# Nanobody substitutions against a VRR-NUC domain-containing protein

The target is a VRR-NUC domain-containing protein from Caudoviricetes.

Target sequence: MATVGRLTPGPRWILWSKKMTATNTKKTRRSEHVEQREFVSWFRKTFDGVRIFAIPNGEARSKSVGLRLAAEGVSKGVPDLFVPEWLWWCEMKQADGGTVSKEQKDWHEYLRWCGYNVSVCHGIEEAQEEARRLYAARHP

Starting nanobody (VHH), numbered sequentially along the chain: QVQLVESGGGLVQPGGRLRLSCAASGFTKEIPRMQWYRQSPGTERELVAAIGESGKYTDYGDSVKGRFTISRDNAKTTVYLEMNSLKPEDTATYYCSAVDYDGTYWGRGTQVTVSS

Backbone model:
């Protein structure tokens, strides 16, 4: 395999950005749902004919509804989005915070073992970058 | 830059054993699913064993099942193949492989020869 080149940002830029972010900005966090909705809309416009759908997990629900859905096969930790043509599962997280739960980590390993691509994307921009990367890999 | 370096090959008599190692370096994330392949001259590479990123999931080619064991030590970023009850049919170049979003990485291979 060929050696892959790398790009690194300079140290002064990294330090300068951290200081400025820490002192000047309190931004309203975008919900994970907003990031996901915008990504799905963008995805469908960008990759016409490639299907994407969501797994409805993480919704607030009563205890009785939750137990019924679990009995019907809903599993905690399944990634948020699937693109069948690309064999791609995408776990959407907030741009500046979300962590991968133990259940999600277990599902990610299992799915990769089965041969799927699995990505954890913090915000729409990471998800778009990942989608473009996967598209490029399939169309060299 | 990603490198996979195999070691532990050699000449062994039938019924013998060997332990192959694959040292991985240059990954910027956790080391992914890892695999051992082998190839004899004039043949296609064949899958020998595979192991998931935590070591929880493993799989083996039918011809080596029960004789070979794949394992990993993520603290050392190393994957192992313990080969027991070796047969002349196991003679091949053994390659370590990793699959990541960028593609497939291969080591240079290590020779295993099983001969009387």

Every structure here, like every gain, loss or neutral result, is a computational estimate rather than a measurement.

## CDR2 and CDR3 at the target's helices

Round 1 tests p.Gly52Phe + p.Asp59Val in CDR2. Binder Gly52 only grazes target Glu109 and Trp113, while binder Asp59 rests against that tryptophan. Predicted binding is essentially unchanged, so the starting design remains the parent, the running best on which substitutions are made. In a different pose, Phe52 lies against target Arg112 and Trp113, while Val59 hardly reaches Trp113. Packing gained at one position may offset packing lost at the other.

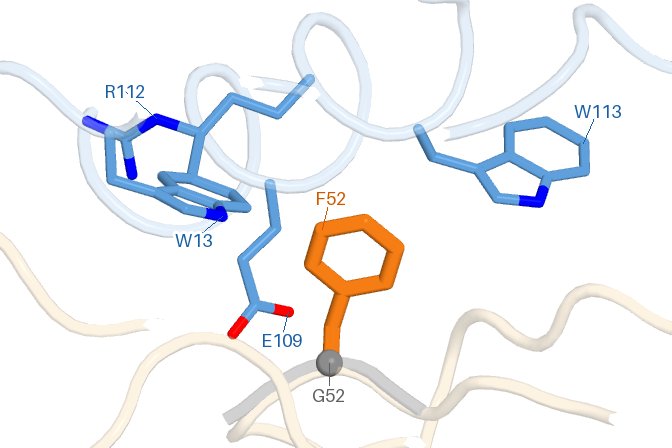
Close-up of p.Gly52Phe with the parent laid onto the new pose: old residue gray, new side chain orange, and target Trp13, Glu109, Arg112 and Trp113 blue. Only one of the repeated predictions is pictured each time, with dashes for its possible hydrogen bonds; a bond that most other predictions lack is treated as absent in the text.

Round 2 introduces p.Glu53Lys + p.Thr104Trp. Glu53 in CDR2 packs against target Glu109 and forms a salt bridge with target Arg112; Thr104 in CDR3 has no consistent contact. The pair is disfavored by the calculation and dropped. No reliable pose emerges. Placing lysine where an acid pairs with arginine plausibly causes repulsion, though the tryptophan could also contribute.

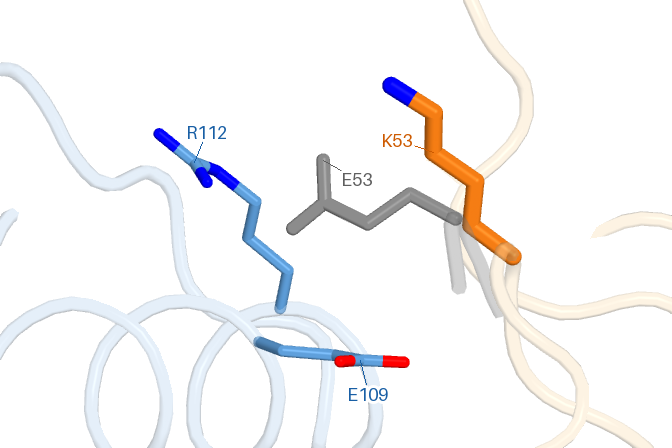
Substitution p.Glu53Lys beside target Glu109 and Arg112.

Round 3 makes p.Tyr101Arg in CDR3, where the tyrosine leans on target Arg133. The variant ranks better and becomes the parent. With a shift in pose, Arg101 forms a salt bridge to target Glu130 and a backbone hydrogen bond with Arg133. These apparently outweigh the cost of bringing two positive arginines close together.

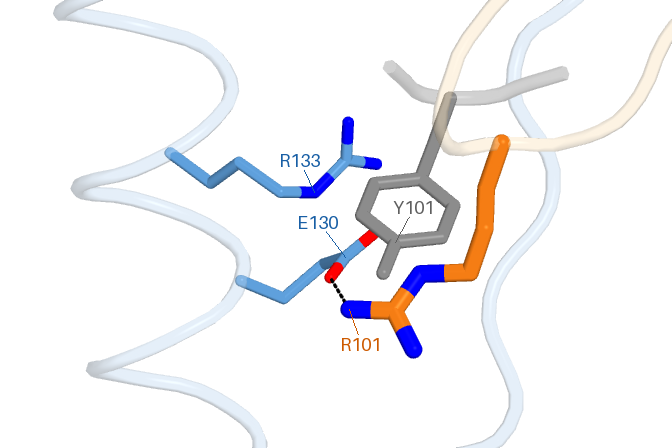
Substitution p.Tyr101Arg with target Glu130 and Arg133.

## CDR2 along target Glu109 and Trp113

Round 4 tries p.Thr58Val at a binder position that just brushes target Trp113. The ranking is about level, and the parent stays. The pose shifts, but valine makes the same marginal contact, suggesting that the threonine hydroxyl matters little.

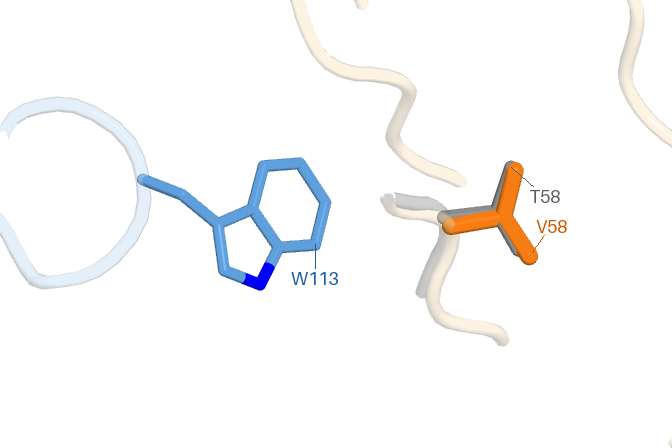
Substitution p.Thr58Val near target Trp113.

Round 5 combines p.Ile51Val + p.Ser54Asn. Binder Ile51 scarcely meets target Trp113, whereas binder Ser54 hydrogen-bonds to target Glu109 through both backbone and side chain. The result is a predicted loss, and neither is kept. Val51 stays peripheral, and Asn54 retains the hydrogen bonds while adding packing against Glu109. In the shifted pose, binder Arg33 loses its hydrogen bond to the Trp113 backbone. The larger amide may fit less comfortably, but the contacts offer no clear explanation.

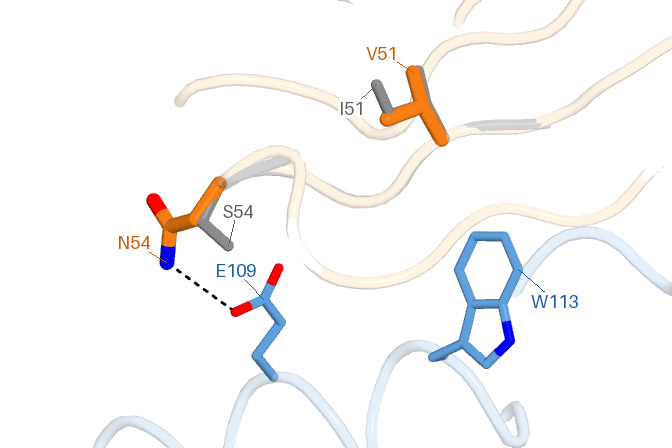
Substitutions p.Ile51Val + p.Ser54Asn with target Glu109 and Trp113, the parent laid onto the new pose.

Round 6 applies p.Ser54Ala + p.Lys56Tyr, replacing the same serine and a lysine that forms a salt bridge with target Asp106. Predicted binding is reduced, so the parent stands. Binder Ala54, Gly55 and Tyr56 make backbone hydrogen bonds to target Glu109, and the tyrosine also packs against it. This seems insufficient to replace the serine hydroxyl, the charge pair, or both.

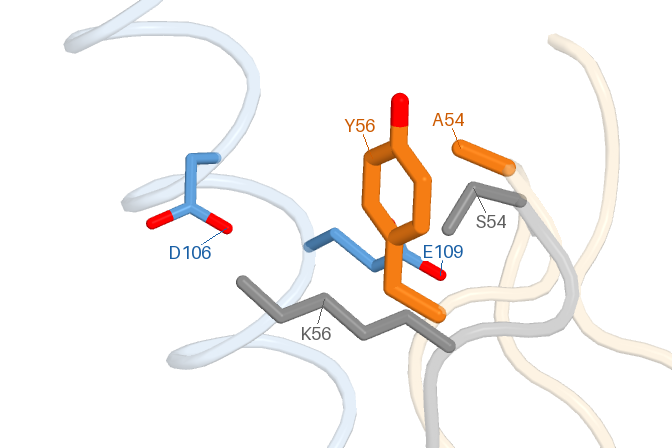
Substitutions p.Ser54Ala + p.Lys56Tyr with target Asp106 and Glu109.

Round 7 tests p.Asp59Tyr, where the aspartate lies against target Trp113. The calculation shows no real preference, and the aspartate stays. Tyrosine packs against the same residue, while the pose shifts and binder Arg33 loses its hydrogen bond. An aromatic ring here appears to offer no net advantage.

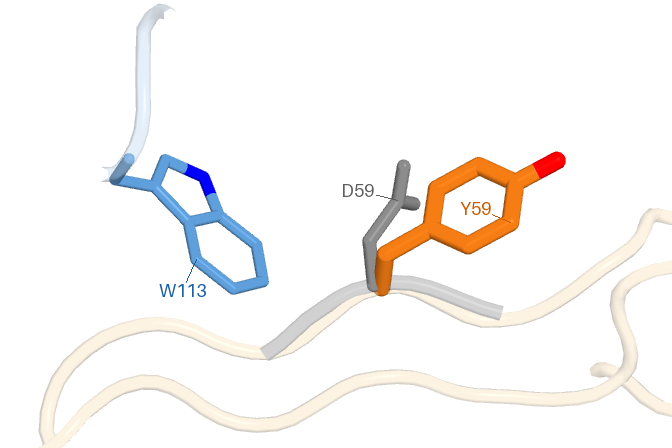
Substitution p.Asp59Tyr beside target Trp113.

Round 8 pairs p.Thr58Ile + p.Asp59Tyr, replacing the threonine that skims target Trp113 and the aspartate that rests on it. The variant ranks alongside the parent and is not adopted. Ile58 remains marginal, Tyr59 packs against Trp113, and the hydrogen bond from binder Arg33 again disappears. Extra hydrophobic bulk at position 58 seems to find little to touch.

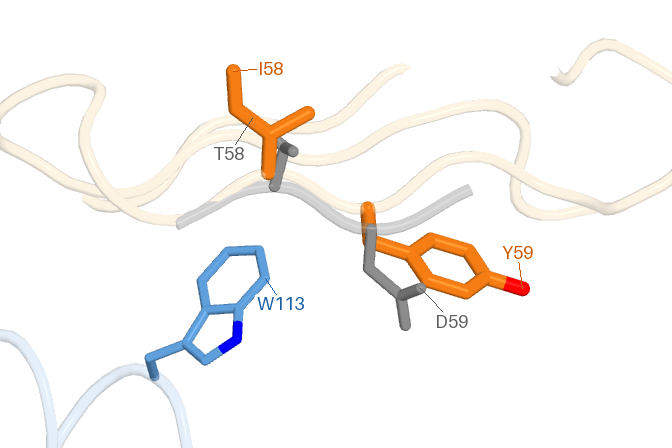
Substitutions p.Thr58Ile + p.Asp59Tyr near target Trp113.

Round 9 makes p.Tyr57Gly, removing a ring that packs against target Glu109, Tyr110 and Trp113. The predicted loss is large, and the tyrosine is retained. The variant cannot be placed with confidence. Glycine probably strips away a central packing surface and may also loosen the backbone.

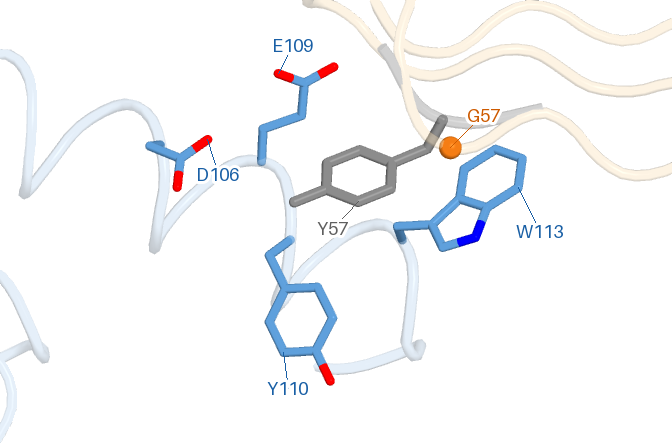
Substitution p.Tyr57Gly laid onto the parent's pose, with target Asp106, Glu109, Tyr110 and Trp113.

## Contacts from CDR1, CDR2 and CDR3

Round 10 introduces p.Glu30Leu + p.Gly52Ser. Glu30 in CDR1 has no persistent contact, and Gly52 in CDR2 lightly touches target Glu109 and Trp113. Predicted binding is improved, and both substitutions join Arg101 in the parent. Ser52 packs against both target residues and hydrogen-bonds to Glu109, although the shifted pose lacks the hydrogen bond from binder Arg33. Leu30 finds no lasting partner. A small hydroxyl donor beside a carboxylate is the likelier source of the gain, but neither substitution is tested alone.

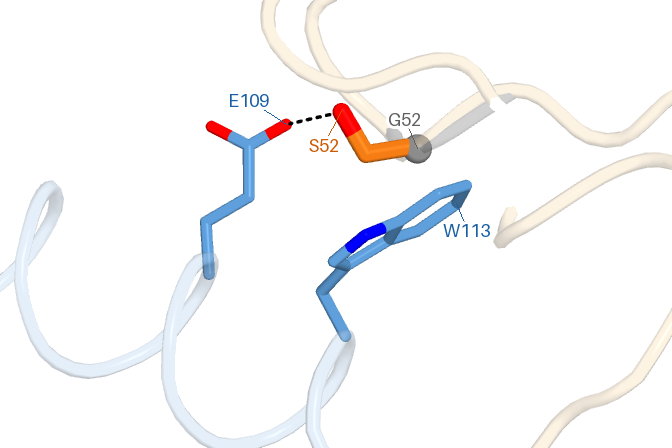
Substitution p.Gly52Ser with target Glu109 and Trp113, the earlier binder laid onto the new pose.

Round 11 tests the reversion p.Arg101Tyr. The parent's arginine pairs with target Glu130 and packs against target Arg133 despite their like charges. The reversion ranks worse and is discarded. Tyrosine only grazes Arg133 and makes no salt bridge, supporting the inference that pairing with Glu130 is what makes arginine useful.

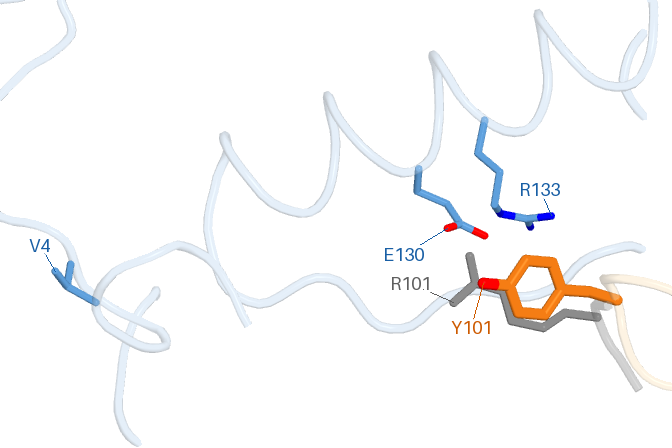
Substitution p.Arg101Tyr with target Val4, Glu130 and Arg133.

Round 12 reverses a CDR1 charge with p.Arg33Asp, where the arginine lies against target Trp113. The calculation disfavors it, so arginine stays. Asp33 hardly reaches target Arg112 and Trp113. The shifted pose also relieves a like-charge approach between binder Glu53 and target Glu109, apparently without compensating. A long, positive side chain probably suits the electron-rich indole better than a short acid does.

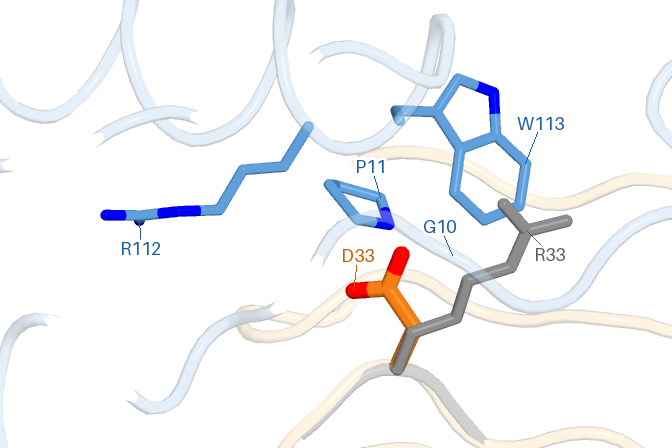
Substitution p.Arg33Asp with target Gly10, Pro11, Arg112 and Trp113, the parent laid onto the new pose.

Round 13 applies p.Ser52Arg + p.Ser54Gly to the CDR2 serines that hydrogen-bond to target Glu109. Predicted binding is sharply reduced, and both serines remain. There is no trustworthy pose to inspect. Losing both hydroxyls may release Glu109, and arginine may be hard to accommodate, but these effects cannot be separated.

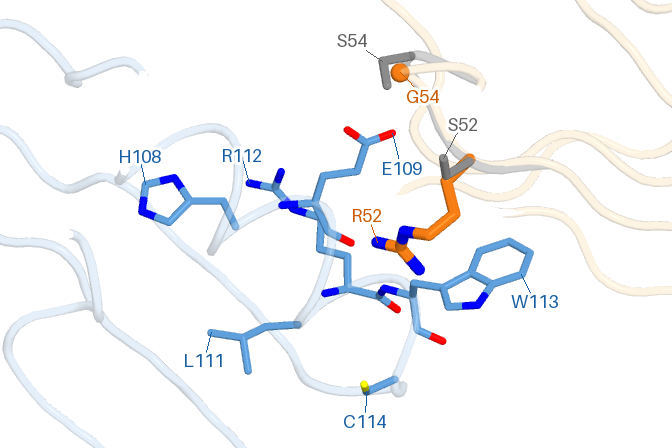
Substitutions p.Ser52Arg + p.Ser54Gly laid onto the parent's pose, with target residues including Glu109, Arg112 and Trp113.

Round 14 makes p.Ile51Ala, shortening a CDR2 residue at the fringe of target Trp113. The predicted effect is neutral, leaving the parent in place. Alanine keeps the faint contact in a shifted pose, so the isoleucine side chain probably adds little to the interface.

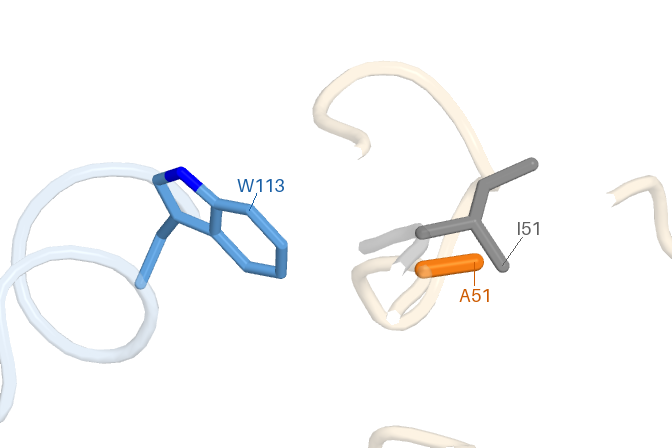
Substitution p.Ile51Ala near target Trp113.

Round 15 combines p.Ser54Lys + p.Tyr57Trp. The serine hydrogen-bonds to target Glu109, and the tyrosine spans target Glu109, Tyr110 and Trp113. This variant ranks far worse and is set aside. Its pose is uncertain. Enlarging both side chains could crowd the helix, even with a complementary charge and an aromatic ring, though either substitution might be responsible.

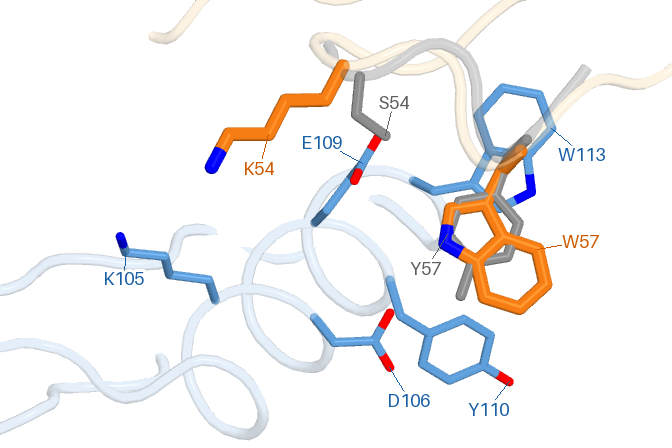
Substitutions p.Ser54Lys + p.Tyr57Trp with target Lys105, Asp106, Glu109, Tyr110 and Trp113.

Round 16 tries p.Lys56Ala + p.Arg101Glu, replacing residues that form salt bridges with target Asp106 and Glu130, respectively. A predicted loss follows, and the parent is kept. Ala56 merely brushes target Glu109, and Glu101 has no stable contact. Both charge pairs vanish, and Glu130 may repel the new acid; each substitution's share is unknown.

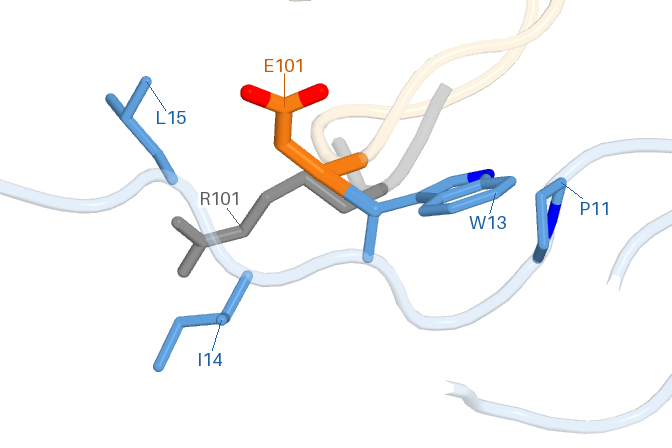
Substitution p.Arg101Glu with target Pro11, Trp13, Ile14 and Leu15, the parent laid onto the new pose.

Round 17 introduces p.Pro32Glu in CDR1, where the proline has no consistent target contact. It is favored by the calculation and carried forward. The pose shifts, and Glu32 packs against target Arg112 and forms a salt bridge with it. The gain likely comes from giving an unengaged loop position the reach and charge to meet that arginine.

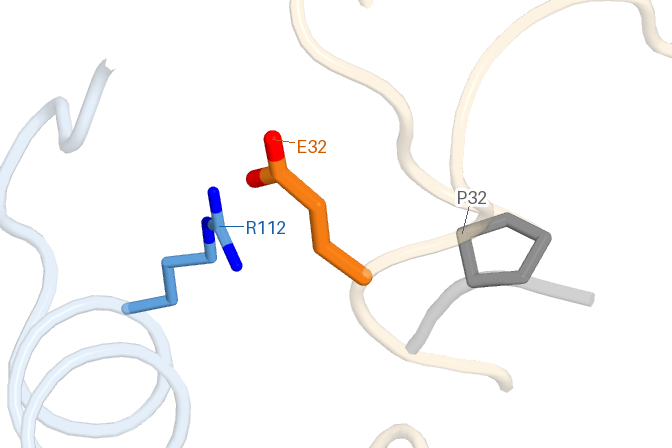
Substitution p.Pro32Glu beside target Arg112.

## The whole interface

The best design carries p.Glu30Leu + p.Pro32Glu + p.Gly52Ser + p.Tyr101Arg. It ranks far better than the start, and its interface is predicted with moderate confidence.

Final sequence: QVQLVESGGGLVQPGGRLRLSCAASGFTKLIERMQWYRQSPGTERELVAAISESGKYTDYGDSVKGRFTISRDNAKTTVYLEMNSLKPEDTATYYCSAVDRDGTYWGRGTQVTVSS

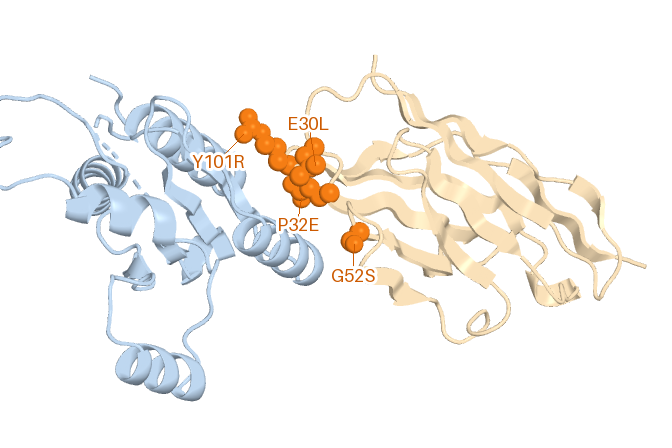
The final complex, with the target pale blue, the binder pale orange and side chains differing from the start as orange spheres.

The predictions favor a binder that packs around target Trp113 and offers hydrogen bonds to target Glu109. Binder Tyr57 supplies the central aromatic surface, supported by the long side chain of Arg33 and by Ala50 and Asp59. Small hydroxyl side chains at binder positions 52 and 54 engage Glu109, as does the backbone of Glu53.

Around this core, the predictions favor complementary charges: an acid at binder position 32 for target Arg112, and arginine at 101 for target Glu130. Binder Asp102 also pairs with target Arg133. The earlier salt bridges from binder Glu53 and Lys56 are absent from the final contacts, so their importance is less certain.

Binder positions 51, 58 and 59 tolerate some variation without a predicted gain. The calculations argue against removing the ring at 57, placing aspartate at 33, or giving up arginine at 101. On the evidence of paired substitutions only, they also discourage lysine at 53 and replacing Ser52, Ser54 or Lys56.